A tryptophan on a strand is the most distinctive feature of this site: a broad, flat aromatic surface with a tyrosine nearby. The target is CbpM, a chaperone-modulator protein from Providencia, and the sequence used may be only one domain of it. In bacteria, CbpM regulates the DnaJ-like co-chaperone CbpA.

Target sequence (CbpM): MEQFAPLTIVDFCVHTGLIEDELYEIVGLGIVQPIEMNNQWLFDEQSIIIVKRAVRLYHELEIDWPGIAMAINLLDQNEILRRENEILRLQLGRFID

The tryptophan is Trp41, and the tyrosine is Tyr24, on a helix. Ile9 adds to this greasy area. A second hydrophobic area includes Leu29, Pro66, Ala69 and Met70. Acidic residues Asp21, Glu25 and Asp64 lie around them, so the site offers both oily surface and negative charge.

The binder is a 75-residue minibinder with three helices; a proline-rich loop joins the first two.

Starting binder sequence: MSREELLIRLIREAAEKILENFKKFYSRQLRKKERGESPPPPISEEEFEKMAEKIIEFFGVFKNKEEFRRFIEER

Computed backbone of the complex, before any changes:
């Protein structure tokens, strides 16, 4: 039996260290996407991973949540580009090292 | 495309994605309230206004709350 039952807002805030107002804001900014079920928000295990990263960035960068949303989007794009670059380099036979 | 042009494009795309998500989020909450079929959204009007003010200030793309509201109501 799975032990990853989706979390309610209260339980999710406890697991991630957010207060509820912060959670509402980062959902509105698109940092995390809740599951809407029976007129309530539920959060899965992936949401915990996403938000813990966001909270870490918030504390390290000391900028407000709109800036964190921007940073996350840019970091995600950078990772996509880095992976594509690595694949292209392997396809071109770059093997100097 | 120059490296600077690429960075500007990526920043613009990220900002647009964030604004579109907020537009969807706010519009969905408004539609639920207008239909009266569900409890009010978990977020008060005051909380929405605070979020809107942060977004307007951070992105610097709207003159005021009215212009932002028009963007939100646009389909």

No binder described here has been made or tested: the structures and the effects on binding are all computed predictions. The model does not settle on a way for the starting binder to dock, so its contacts are unknown. In each mutant below, the mutations are made in the parent sequence, meaning the best binder so far.

## Mutant 1: L10A/P42G

L10A shortens a greasy side chain on the binder's helix 1, and P42G replaces a rigid loop proline with glycine. What Leu10 and Pro42 touch beforehand cannot be said, as the parent has no reliable pose.

Predicted binding strength for the L10A/P42G variant seems higher than for the parent sequence, and it becomes the new parent. Ala10 now lies lightly against the target's Leu74, and Gly42 comes near Glu20 and Asp21. These contacts are slim, and with no earlier pose to compare, they do not explain the gain or divide it between the two mutations.

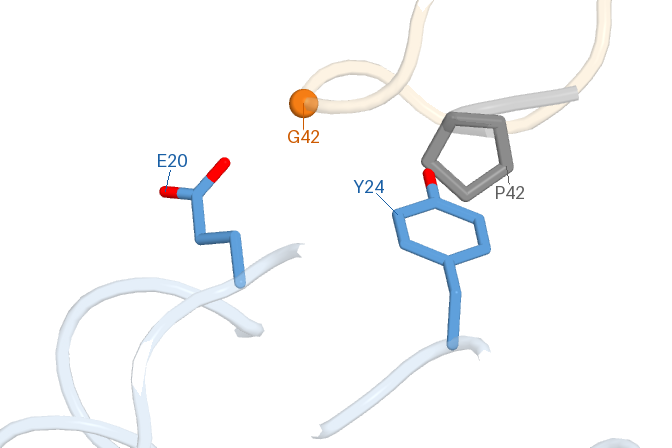
Close-up of P42G, with the old binder side chain in gray, the new one in orange and the target's Glu20 and Tyr24 in blue. Only one of the repeated predictions is pictured each time, with dashes for its possible hydrogen bonds; only those that persist from model to model count as bonds in the text.

## Mutant 2: A15Q/P40K/F58A

Three binder positions change. Ala15, on helix 1, makes slight contact with the target's Met70. Pro40, in the loop, rests against Tyr24 and Trp41. Phe58, on helix 2, covers Pro66 and Gly67.

Entry: A15Q/P40K/F58A, binder against the target, a predicted improvement on the parent sequence. It is carried forward. Gln15 makes fuller contact with Met70, Lys40 keeps Tyr24, and Ala58 still reaches Pro66. Elsewhere, the binder's Asn21 gains hydrogen bonds to the backbone of Val27 and Gly28, while Lys32 loses its salt bridge with Glu36. The longer Gln15 side chain may contribute, but the three mutations are not separated.

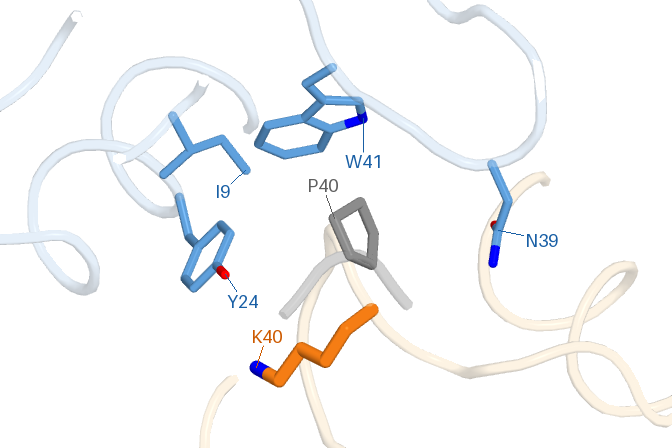
Close-up of P40K with the target's Ile9, Tyr24, Asn39 and Trp41.

## Mutant 3: I18T

Ile18 sits on helix 1 of the binder, against the target's Leu29, Ala69 and Met70. The mutation puts a smaller, partly polar threonine there.

Should the binder carry I18T, its affinity for the target is predicted to fall, and by a large margin. The parent sequence stays. Thr18 gives up all three hydrophobic contacts for a hydrogen bond to Asn73, and Asn21 loses its hydrogen bonds to the target. The likely reason is polarity: a hydroxyl group is a poor substitute for greasy surface here.

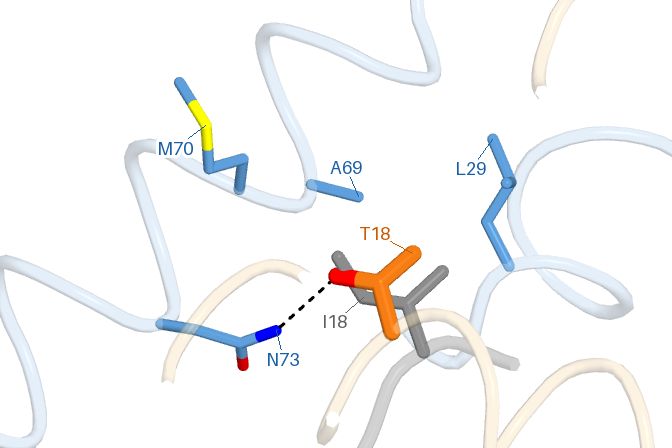
Close-up of I18T with the target's Leu29, Ala69, Met70 and Asn73.

## Mutant 4: I18M/I43F/K54R

Ile18 again starts against Leu29, Ala69 and Met70. Ile43, in the binder's loop, lightly meets Tyr24. Lys54, on helix 2, forms salt bridges with Glu25 and Asp64 and lies along Pro66.

The I18M/I43F/K54R change seems to hurt, with a large predicted loss, so the parent sequence stays. The model no longer finds a dependable pose, leaving no new contacts to read. Each replacement keeps the broad character of the original, greasy or positive, so altered size or shape may matter, but the blame cannot be assigned to one mutation.

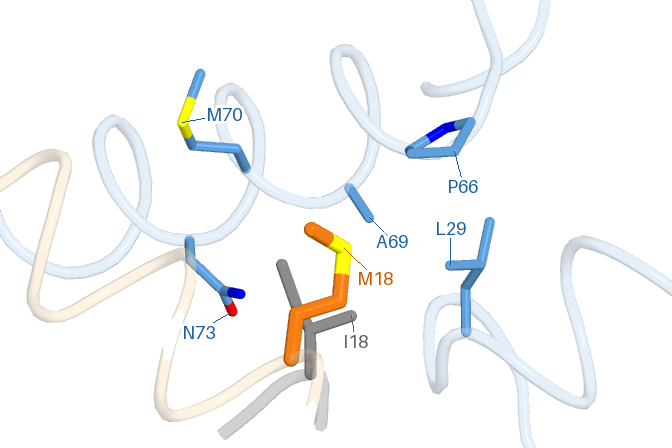
Close-up of I18M with the target's Leu29, Pro66, Ala69, Met70 and Asn73.

## Mutant 5: E47F

Glu47, on helix 2 of the binder, sits close to the target's Asp21, and both are negative. The mutation replaces it with phenylalanine.

Predicted binding strength for the E47F variant seems higher than for the parent sequence, and Phe47 is carried forward. The new ring lies against Tyr24 and Glu25, and Lys32 regains its salt bridge with Glu36. Removing a like-charge clash while adding aromatic contact with Tyr24 probably accounts for the gain.

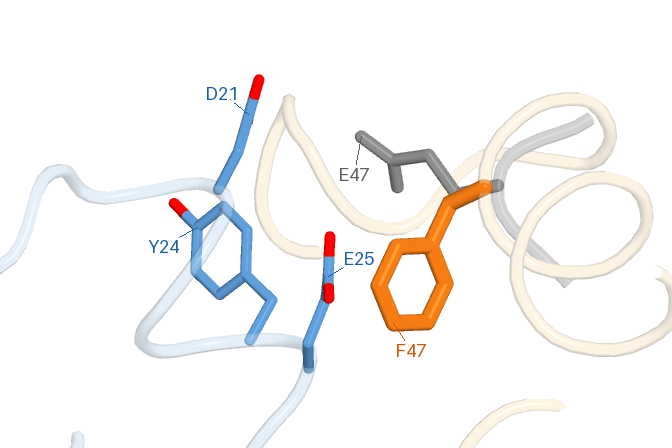
Close-up of E47F with the target's Asp21, Tyr24 and Glu25.

## Mutant 6: K40E/I55W/F59H

Lys40 touches Ile9, Tyr24 and Trp41, and its side chain hydrogen-bonds to the backbone of Asn39. On helix 2, Ile55 meets Leu29 and Pro66, while Phe59 covers Pro66 and Met70.

Entry: K40E/I55W/F59H, binder against the target, a large predicted regression from the parent sequence, which is kept. The pose is lost, so the new side chains have no contacts to report. The mutant reverses a charge, enlarges one buried side chain and makes another more polar; any of these could be responsible.

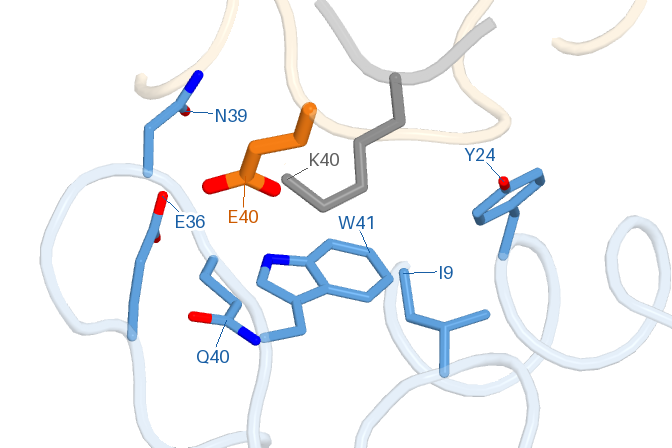
Close-up of K40E, laid onto the parent's pose, with the target's Ile9, Tyr24, Glu36, Asn39, Gln40 and Trp41.

## Mutant 7: S38P

Ser38, in the binder's loop, reaches the target through its own backbone, which hydrogen-bonds to Asn39.

Should the binder carry S38P, its affinity for the target is predicted to hold steady, and the parent sequence stays. Pro38 keeps a backbone hydrogen bond to Asn39. Since the serine side chain is not what makes this contact, losing it plausibly costs little.

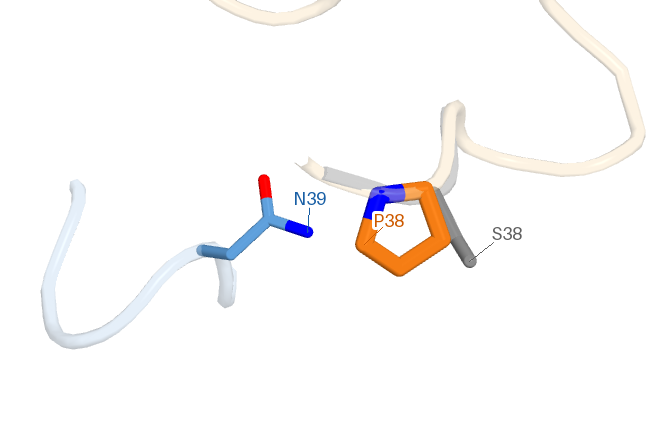
Close-up of S38P with the target's Asn39.

## Mutant 8: Q15M/K40R/P41A

Gln15 lies against Met70. Lys40 holds Ile9, Tyr24, Trp41 and the backbone of Asn39, and neighboring Pro41 just reaches Tyr24.

The Q15M/K40R/P41A change seems to hurt in the prediction, though less severely than the mutants that lose their pose. The parent sequence stays. Met15 still meets Met70, but Arg40 no longer touches Tyr24, and Ala41 has no lasting contact. The weaker cover on Tyr24 may explain the drop, although the three mutations are not told apart.

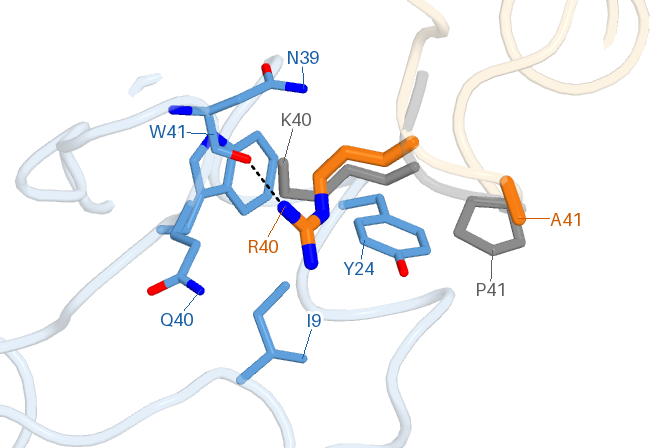
Close-up of K40R and P41A with the target's Ile9, Tyr24, Asn39, Gln40 and Trp41.

## Mutant 9: K40P

This mutation acts alone on Lys40, with its contacts to Ile9, Tyr24 and Trp41 and its hydrogen bond to the backbone of Asn39.

Predicted binding strength for the K40P variant seems level with the parent sequence, which is kept. Pro40 retains all three side-chain neighbors and loses the hydrogen bond. Contact with the greasy and aromatic surface therefore seems to matter more here than the charge or that one bond.

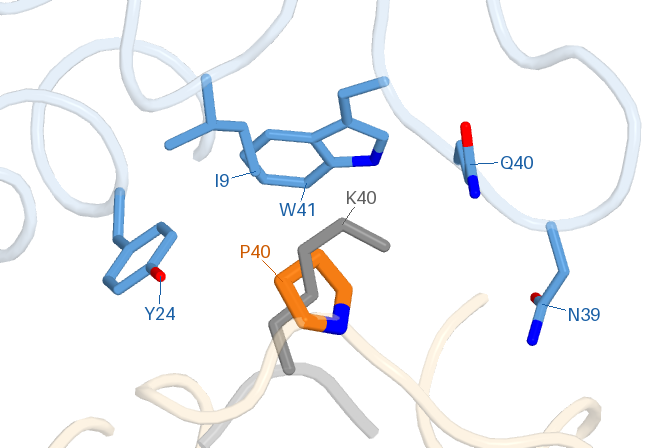
Close-up of K40P with the target's Ile9, Tyr24, Asn39, Gln40 and Trp41.

## Mutant 10: R28D/R35S/I72L

Arg28, on helix 1, makes only a passing contact with the target's Glu36. Arg35, on the same helix, and Ile72, on helix 3, have no lasting contact with the target.

Entry: R28D/R35S/I72L, binder against the target, a predicted improvement on the parent sequence. All three mutations are carried forward. None of the new side chains settles against the target, and Lys32 even loses a hydrogen bond to Asn39. The contacts do not explain this gain, and it cannot be credited to any one mutation.

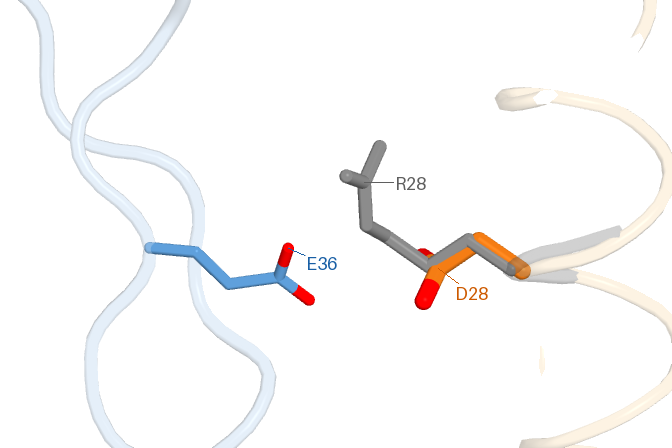
Close-up of R28D with the target's Glu36.

## Mutant 11: S27Q/K50R

Ser27, on helix 1, does not touch the target. Lys50, on helix 2, forms a salt bridge with Glu25.

Should the binder carry S27Q/K50R, its affinity for the target is predicted to hold steady, so the parent sequence stays. Gln27 remains out of contact, and Arg50 keeps the salt bridge, as one positive side chain can stand in for another.

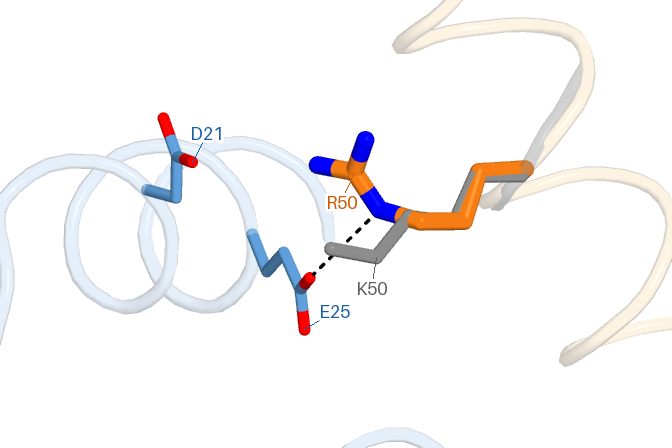
Close-up of K50R with the target's Asp21 and Glu25.

## Mutant 12: K50R

Here the Lys50 mutation stands alone, again starting from the salt bridge with Glu25.

The K50R change seems to do nothing to predicted binding, and the parent sequence stays. Arg50 makes the same salt bridge, which fits the idea that positive charge is what counts at this position.

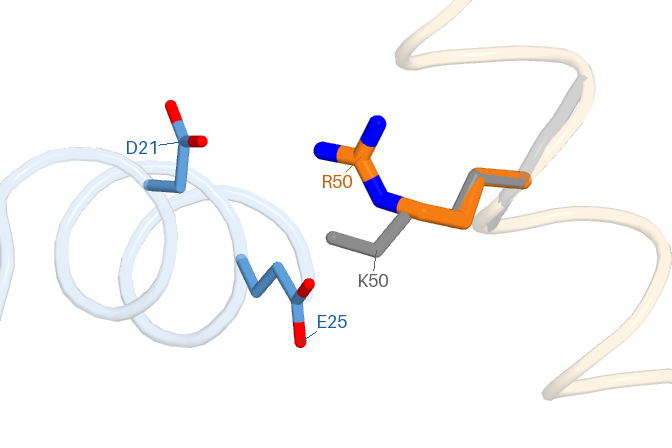
Close-up of K50R as a single mutation, with the target's Asp21 and Glu25.

## Mutant 13: I43L/K54L

Ile43 lies against Tyr24 and Trp41. Lys54 pairs with Glu25 and Asp64 and also covers part of Pro66.

Predicted binding strength for the I43L/K54L variant seems far lower than for the parent sequence, which is kept. No trustworthy pose remains. K54L removes a positive charge that faces two acids, a plausible cause, but I43L may share in the loss.

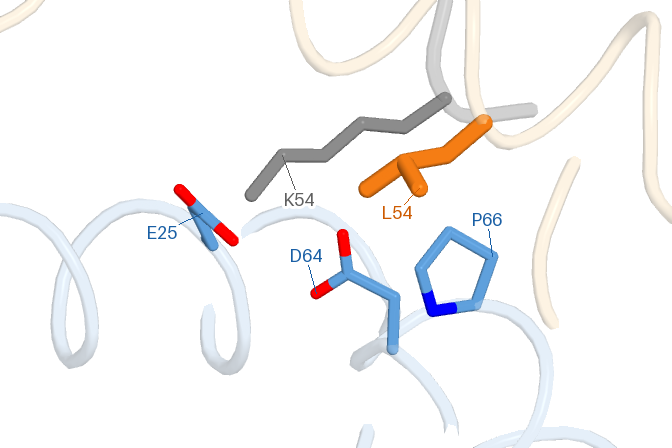
Close-up of K54L, laid onto the parent's pose, with the target's Glu25, Asp64 and Pro66.

## Mutant 14: I18V/K54E/F59L

Ile18 touches Leu29, Ala69 and Met70; Lys54 pairs with Glu25 and Asp64; Phe59 covers Pro66 and Met70.

Entry: I18V/K54E/F59L, binder against the target, a large predicted regression from the parent sequence, which stays. The pose is lost again. K54E sets a negative charge before two acids, which likely repels, though the other two mutations also trim hydrophobic side chains.

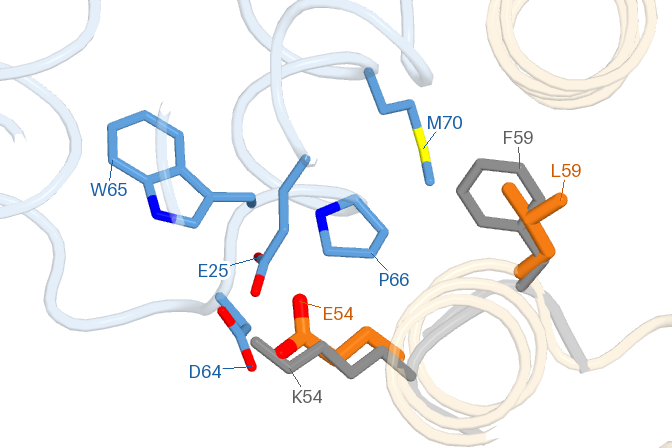
Close-up of K54E and F59L, laid onto the parent's pose, with the target's Glu25, Asp64, Trp65, Pro66 and Met70.

## Mutant 15: E4N/L30E/K50R

Glu4 and Leu30, both on helix 1, are clear of the target. Lys50 has its salt bridge with Glu25.

Should the binder carry E4N/L30E/K50R, its affinity for the target is predicted to hold steady, and the parent sequence stays. Asn4 and Glu30 also stay clear, and Arg50 keeps the salt bridge, so the interface is largely undisturbed.

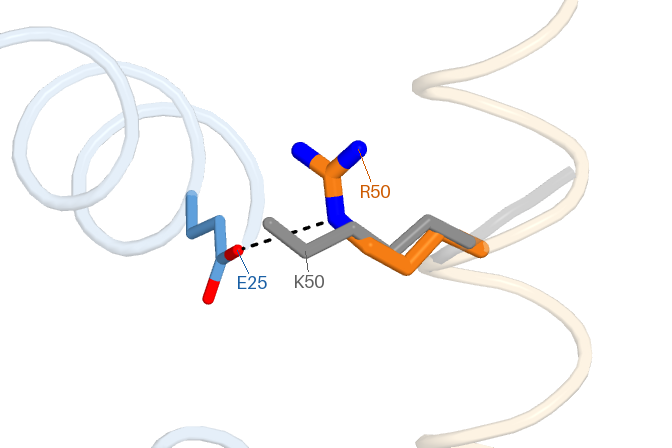
Close-up of K50R with the target's Glu25.

## Mutant 16: L6E/S38P/K50R

Leu6, on helix 1, has no target contact. Ser38 hydrogen-bonds to Asn39 through its backbone, and Lys50 pairs with Glu25.

The L6E/S38P/K50R change seems to do nothing to predicted binding, and the parent sequence stays. Glu6 is still away from the target and Arg50 holds Glu25, but Pro38 loses the bond to Asn39. That contact is apparently dispensable.

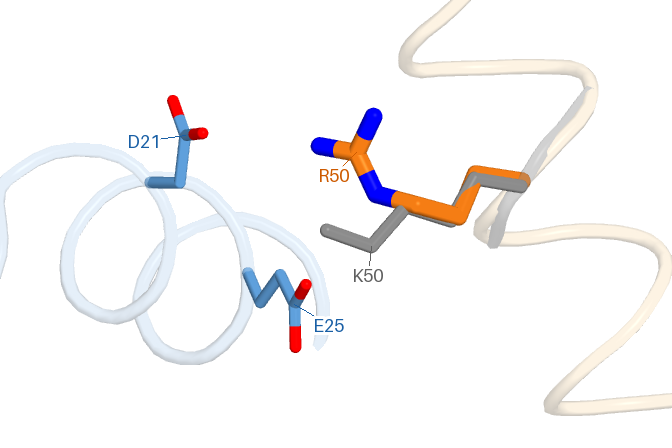
Close-up of K50R with the target's Asp21 and Glu25.

## Mutant 17: I18V/D28S/E37D

Ile18 has its usual place against Leu29, Ala69 and Met70. Asp28 touches nothing on the target, and Glu37, in the loop, only grazes Asn39.

Predicted binding strength for the I18V/D28S/E37D variant seems level with the parent sequence, which is kept. Val18 holds on to Ala69 alone, while the binder's Ala14 picks up Met70 and Lys32 regains a hydrogen bond to Asn39. Valine is still greasy, which may be why it is tolerated where threonine, of similar size, is not.

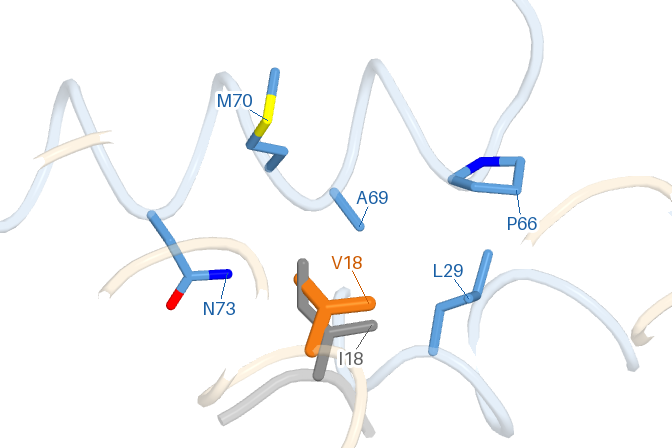
Close-up of I18V with the target's Leu29, Pro66, Ala69, Met70 and Asn73.

## The best binder and what the site wants

The overall best is mutant 10, which carries the mutations of mutants 1, 2, 5 and 10. Its predicted binding is far better than the starting binder's.

Final binder sequence: MSREELLIRAIREAQEKILENFKKFYSDQLRKKESGESPKPGISEEFFEKMAEKIIEAFGVFKNKEEFRRFLEER

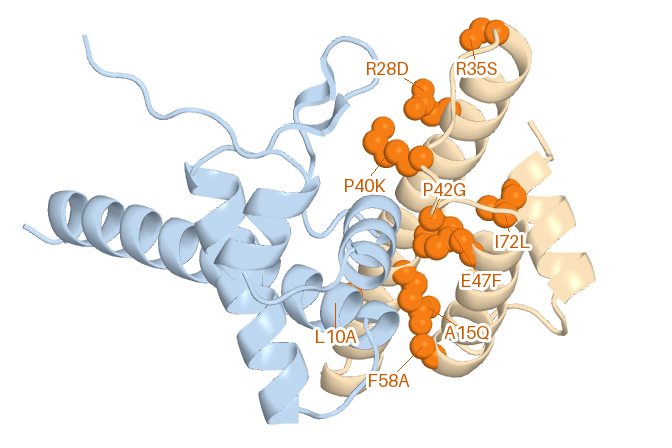
The whole final complex, with the target in pale blue, the binder in pale orange and the side chains that differ from the start as orange spheres.

The predictions favor a hydrophobic side chain at binder position 18, facing Leu29, Ala69 and Met70. Isoleucine serves well, valine is tolerated in one combination, and threonine is best avoided. Ile55 and Phe59 extend this greasy contact over Pro66; their replacements appear only in combinations that fail, so caution is wiser than a firm rule.

Around Tyr24 and Trp41, the predictions favor Phe47 over glutamate, and either lysine or proline at position 40. Ile43 also belongs to this contact, but its replacements are never tested alone. Phe25, never mutated, also lies against Trp41.

Facing the acids, position 50 wants a positive charge, and lysine and arginine serve equally. Lys54 pairs with Glu25 and Asp64; every mutant that changes it does far worse, always with other mutations present. Keeping lysine is the safer choice, and adding negative charge near these acids is best avoided. Position 38 accepts serine or proline, and several positions away from the target change freely in the predictions.